# Substitutions in a minibinder against dimethylmenaquinone methyltransferase

The target sequence, from a gammaproteobacterial dimethylmenaquinone methyltransferase: MTQQREQLVELQRQLQQRLAKVQSDLQSLKEADSAEQAQQRENDEVLQDLAAHLQKELLQLHIALEREAQGKYGVCIACGDDIAAPRLKILPFATHCQHCAH

The starting minibinder, 81 residues long: SQLSSREASEIVSLGLSALDAYRKGEKGKAREKIEQAARIFGYASPSSIAEHFRRKLARVRTPEAMKRVLNFLIRVVRFLN

Modelled complex:
Amino acid sequence: MTQQREQLVELQRQLQQRLAKVQSDLQSLKEADSAEQAQQRENDEVLQDLAAHLQKELLQLHIALEREAQGKYGVCIACGDDIAAPRLKILPFATHCQHCAH
Amino acid sequence: SQLSSREASEIVSLGLSALDAYRKGEKGKAREKIEQAARIFGYASPSSIAEHFRRKLARVRTPEAMKRVLNFLIRVVRFLN
């Protein structure tokens, strides 16, 4: 197991745990008066957005793991150029270089 | 979608300081502290989440509303740490 794969697997575990916590909070029964109910609905919208972002990160991470197994880690899926090392330091599961990333 | 322990601690400290300021009637100071906490959070989280907190802050009119914003911010911080 490469050092890079170990880093990605640990990050995957952490993101899965965070997503599970957010989803559990969304599923929990909450009591509130009418003002608290409106606030809870707004809060749940924020948590749903967070869950969606975590799910997107997990998808990118899954792709990055598959590419690492193929010896293609750090190579942009769209253009084939190397992804800059500073970008991979900040975003280890990046699948696109700066130019091809949205 | 990740906060360091230092970032999380700083956000919580700023939020608690903001609530204290709000209870003392120092509403401008309270808003400044919450905005500082939200900026730290926004650097560590998706921009849409930070925008949601900015909108909530703009709508705060009472100490109870400020406490609710703070409690939710702390809860989100705990999910990300």

The target site is helical. Its nonpolar residues V22, V46, L47 and L50 lie among polar and charged ones, including R18, D25, Q39, E42, N43, D49 and H53. The binder faces them mainly with helices 3 and 4.

None of these binders has been made or assayed; all structures and outcomes are computed. Each round modifies the running best, initially the starting design, and is compared with it.

## Round 1: Q2H and R75F

The binder's loop residue Q2 rests against target R18, while R75 in helix 4 forms a salt bridge with target D25. The modelled interface deteriorates sharply. No reliable binding arrangement emerges, and this round cannot separate the two substitutions.

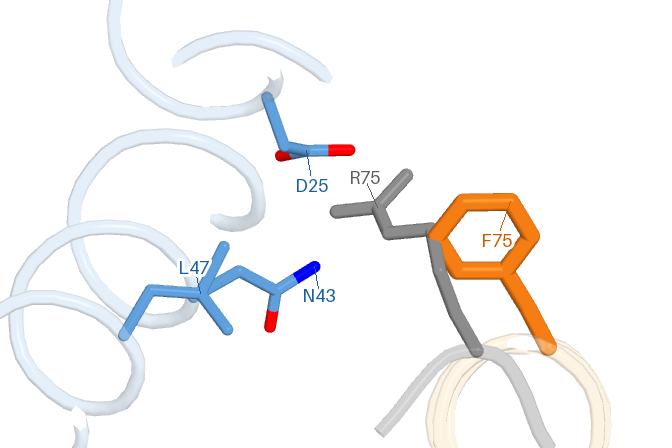
R75F overlaid on the earlier pose, with the old side chain gray, the new one orange, and target D25, N43 and L47 blue. Here and below, any dashes link polar atoms that lie close in one sampled model; the description keeps to bonds found in a majority of the models.

## Round 2: F72S and F79E

In helix 4, F72 touches target N43, V46 and L47, and F79 touches target K21, V22, D25 and L47. The variant scores far below the running best and docks unconvincingly. Removing both rings probably sacrifices nonpolar burial, and glutamate may repel target D25.

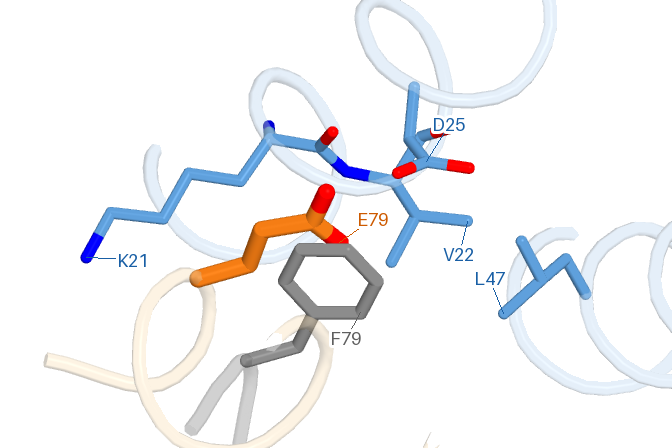
F79E overlaid on the earlier pose, beside target K21, V22, D25 and L47.

## Round 3: R75F

Here only the arginine paired with target D25 changes. The design is predicted to bind far worse, and its placement is uncertain. In this background, losing the charge or adding a ring near binder F72 may be disruptive.

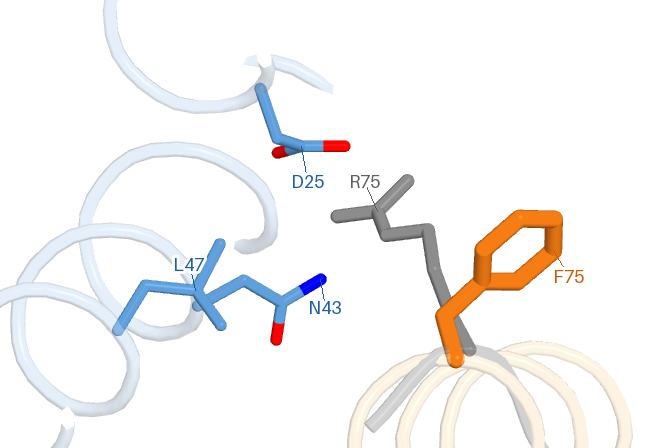
R75F laid onto the earlier pose, near target D25, N43 and L47.

## Round 4: S48T, K56N, R68F and L80F

In helix 3, S48 has no steady partner, while K56 bonds to target E42 and N43. In helix 4, R68 grazes target Q39 and L80 meets target L50. The combination underperforms badly in silico, with no dependable pose. Losing the lysine's salt bridge is one possible cause.

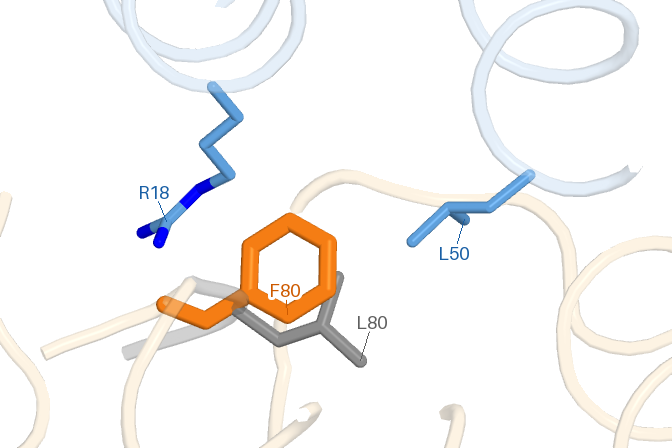
L80F with target R18 and L50.

## Round 5: Q2H and P46A

The binder's loop residues Q2 and P46 lie against target R18 and H53, respectively. The modelled interaction gets much weaker. Without a trustworthy complex, contacts cannot explain why, and the starting design stays the running best.

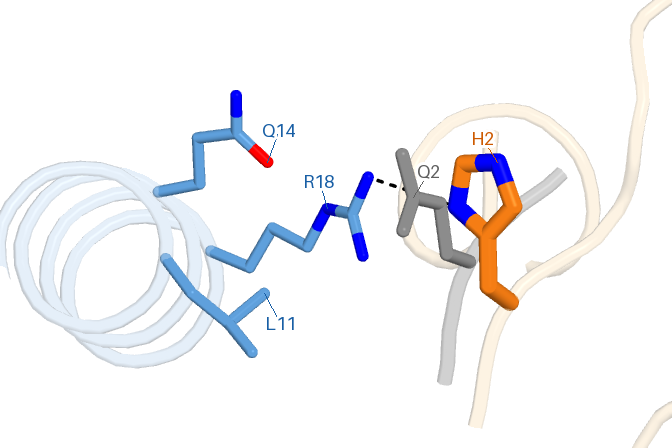
Q2H with target L11, Q14 and R18.

## Round 6: F72A and R75F

Binder F72 covers target N43, V46 and L47, and R75 pairs with target D25. The variant outperforms the running best in silico, and both substitutions carry forward.

A72 now touches target E42, while F75 takes over target N43 and L47. Binder F53, K56 and R68 gain contacts with target V46, E45 and A38, respectively, although some polar links disappear, including the salt bridge from R59 to target E42.

Only F72A distinguishes this design from round 3. A plausible inference is that positions 72 and 75, about a helical turn apart, compete for one patch, so shrinking the first makes room for a ring at the second.

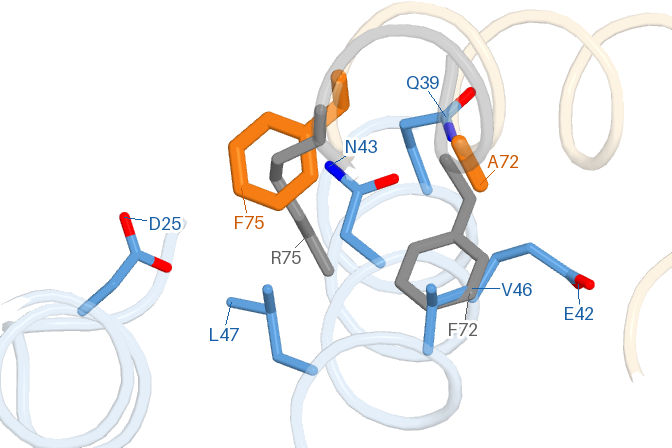
F72A and R75F, with the old binder laid onto the new pose, near target D25, E42, N43, V46 and L47.

## Round 7: N81Q

The binder's terminal N81 has no stable target contact. Predicted binding is essentially unchanged, and the substitution is set aside. The longer glutamine only brushes target R18, probably too lightly to matter.

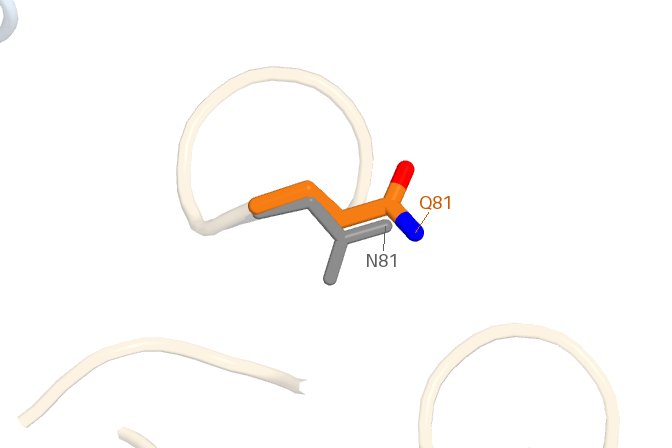
N81Q, with no target residue close enough to draw.

## Round 8: R68E

Binder R68 now lies along target A38, Q39 and E42, with a backbone hydrogen bond to Q39. The charge reversal scores far below the running best and leaves the docking unresolved. Glutamate offers less packing surface and likely repels target E42.

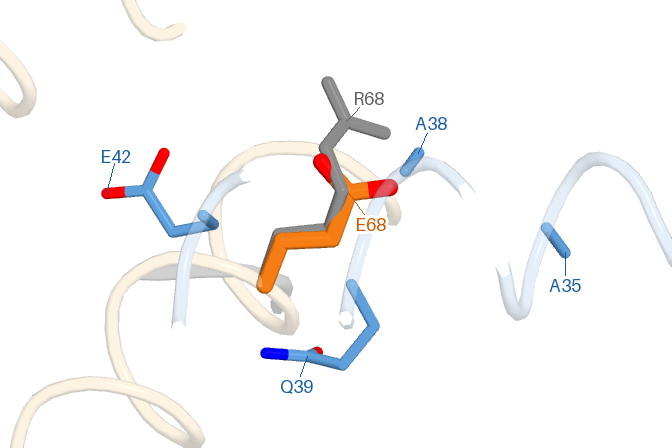
R68E with target A35, A38, Q39 and E42.

## Round 9: Q2A, H52N, K67R and R68E

Binder Q2 and K67 skim target R18 and Q39, respectively, and R68 contacts target A38, Q39 and E42. H52 in helix 3 touches target E45 and V46 and hydrogen-bonds to D49. The modelled interface deteriorates severely, leaving no credible pose. R68E alone does this too, so the other substitutions cannot be judged.

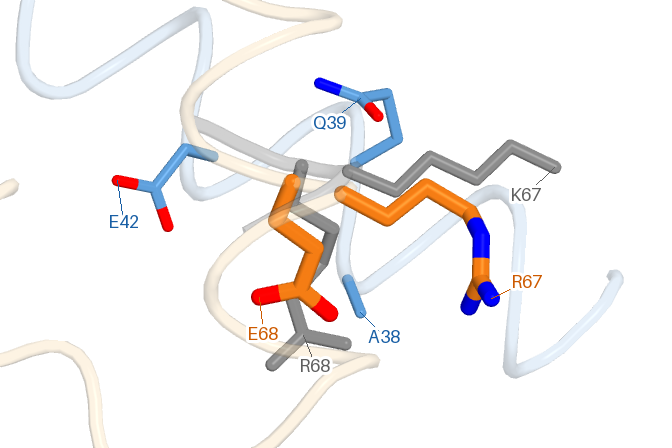
R68E and K67R overlaid on the earlier pose, beside target A38, Q39 and E42.

## Round 10: I49K, K56R, R68T and F79D

In helix 3, I49 meets target D49 and L50, and K56 pairs with target E42 and E45. R68 lies around target Q39, and F79 against target K21, V22, D25 and L47. This variant is predicted to bind much worse and cannot be placed reliably. Charging two nonpolar packing positions may contribute.

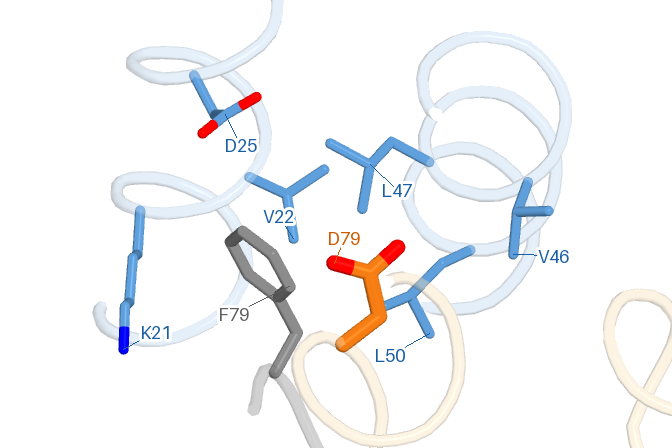
F79D overlaid on the earlier pose, near target K21, V22, D25 and L47.

## Round 11: K56L and A72I

Binder K56 forms salt bridges with target E42 and E45, and A72 sits against that same E42. The modelled interaction becomes far weaker, with no settled geometry. Leucine cannot pair with acids, and isoleucine may crowd binder F75; either could be responsible.

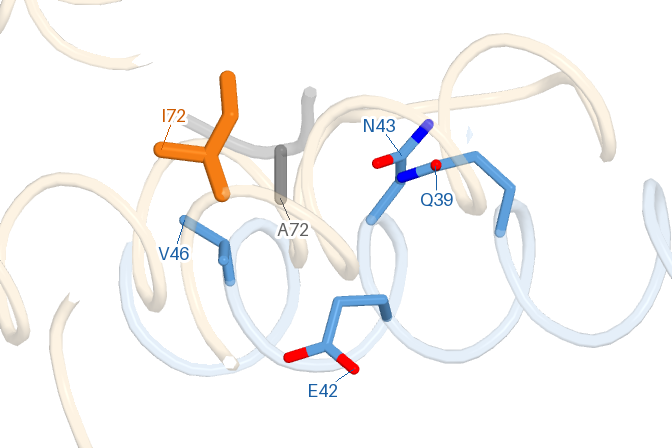
A72I laid onto the earlier pose, beside target Q39, E42, N43 and V46.

## Round 12: Q2H, G42E, F79Y and N81Q

Binder Q2 grazes target R18, and F79 touches target K21, V22, D25 and L47. Neither G42 in helix 2 nor N81 has a steady target partner. The modelled interface improves, and all four substitutions enter the running best.

H2 hydrogen-bonds to target R18. Y79 keeps the ring contacts, reaches target L50, and adds a hydrogen bond to target D25 and a backbone one to R18. Q81 brushes target R18, while the binder's E42 makes no lasting contact. The new bonds may help, but no single substitution can take credit.

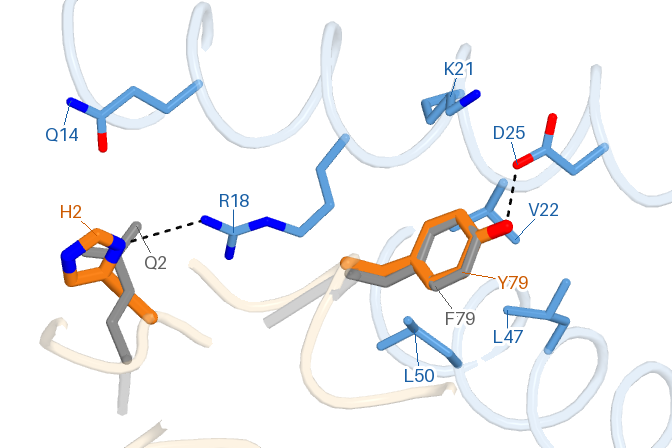
F79Y and Q2H with target R18, K21, V22, D25, L47 and L50.

## Round 13: P46L

The binder's loop proline rests on target H53. Leucine scores above the running best and is kept. It touches the same histidine, so the partners alone do not explain the gain; a less constrained backbone may suit this version of the binder.

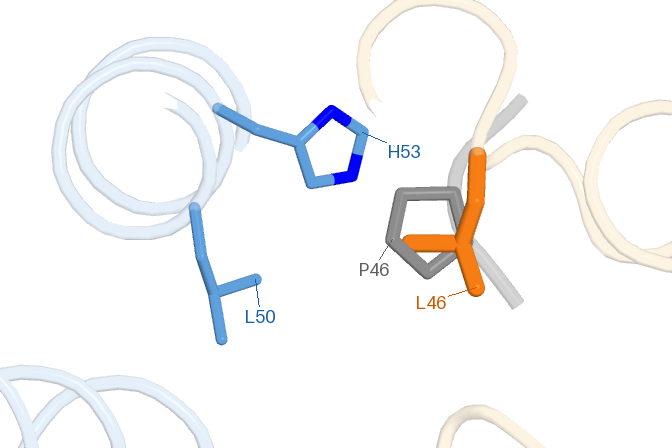
P46L with target L50 and H53.

## Round 14: Y79F

Binder Y79 hydrogen-bonds to target D25 and lies against K21, V22, L47 and L50. Removing its hydroxyl leaves predicted binding about level, so tyrosine stays. F79 loses that bond and the L50 contact, while binder S45 and S48 gain hydrogen bonds to target H53. The ring appears to matter more than the hydroxyl.

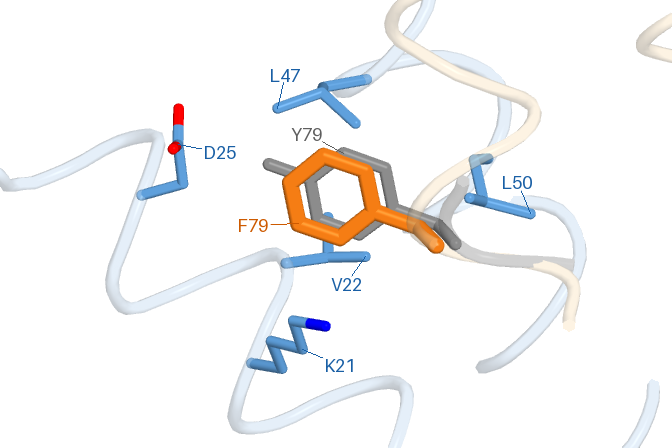
Y79F with target K21, V22, D25, L47 and L50.

## Round 15: L46N

Binder L46 leans on target H53. Asparagine performs comparably in silico, and leucine is retained. N46 hardly reaches the histidine, although binder S45 and S48 gain bonds to it. Round 13 may therefore reflect proline's removal more than leucine's packing, though removing proline alongside Q2H fares badly in the starting design.

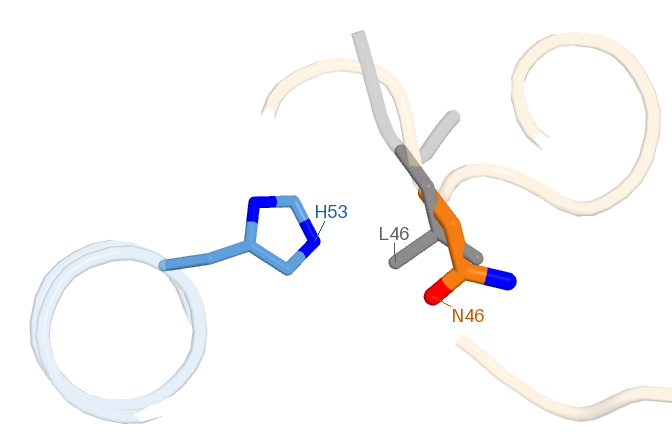
L46N with target H53.

## Round 16: H2G and S48I

Binder H2 now hydrogen-bonds to target R18 and E57, while S48 skims target D49 and H53. The modelled interaction holds roughly steady, and neither substitution is kept. Glycine loses the histidine's bonds, while I48 settles against D49 and H53. These effects may cancel, or both may be small.

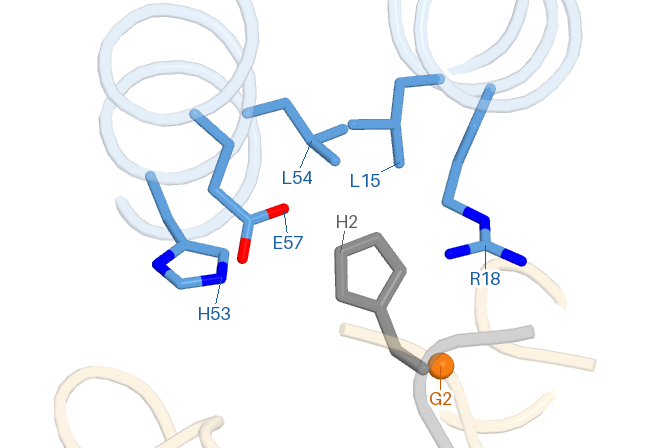
H2G with target L15, R18, H53, L54 and E57.

## Round 17: F75V and L80V

In helix 4, F75 contacts target N43 and L47, and L80 contacts target L50. The variant scores about level with the running best, which stands. V75 retains N43 and V80 retains L50, suggesting that smaller nonpolar side chains suffice here.

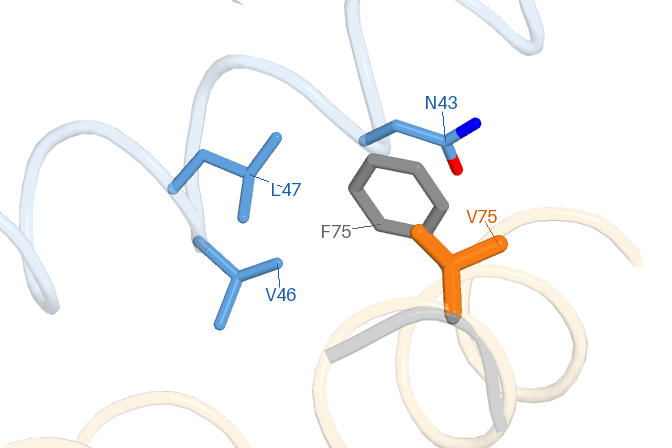
F75V with target N43, V46 and L47.

## Round 18: H2A and N71Y

Binder H2 bonds to target R18 and E57, and N71 in helix 4 bonds to target Q39. Predicted binding scarcely shifts, and the pair is not adopted. A2 only grazes R18, and Y71 rests on Q39 without the hydrogen bond, so these bonds seem dispensable.

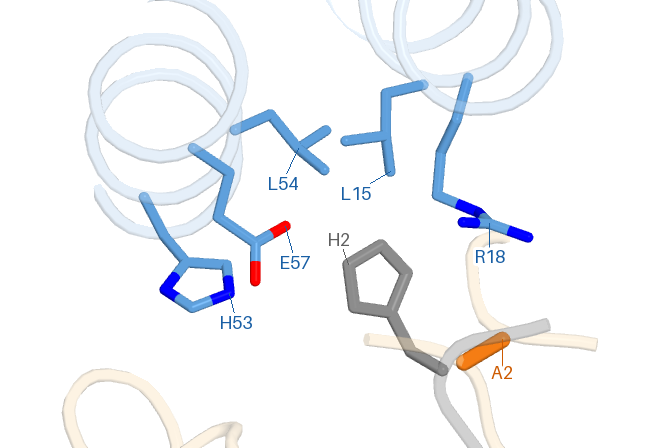
H2A with target L15, R18, H53, L54 and E57.

## The overall best: Q2H, G42E, P46L, F72A, R75F, F79Y and N81Q

The round 13 design is predicted to bind far better than the start, with a confidently modelled interface: SHLSSREASEIVSLGLSALDAYRKGEKGKAREKIEQAARIFEYASLSSIAEHFRRKLARVRTPEAMKRVLNALIFVVRYLQ

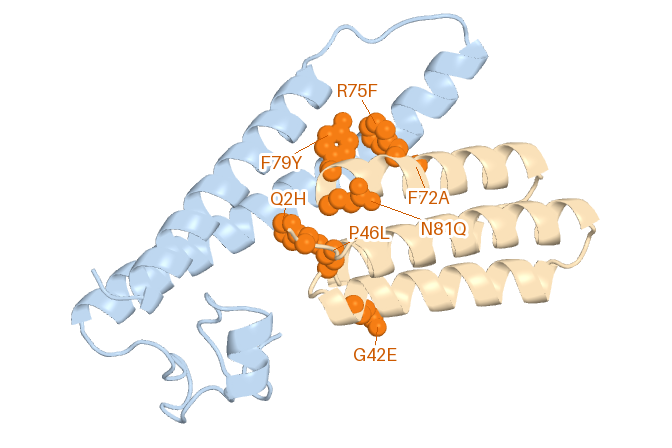
The final complex, with the target pale blue, the binder pale orange and side chains that differ from the start as orange spheres.

## What the predictions favor

The predictions favor nonpolar cover over target V46, L47 and L50, supplied by binder I49, F53, F75, V76 and L80, together with tyrosine or phenylalanine at 79. Phenylalanine at 75 is favored when 72 is alanine, and valines at 75 and 80 are tolerated together.

Beside this patch, binder K56 and R68 place positive charge near target E42, with K56 also reaching E45, while binder H52 and R55 engage target D49. Binder position 46 does well with leucine or asparagine, and positions 2, 71 and 81 appear permissive in the later designs.

The clearest things to avoid are glutamate at binder position 68 and phenylalanines at both 72 and 75. Acids at 79 and uncharged residues at 56 also look unfavorable, though that evidence comes only from combined substitutions.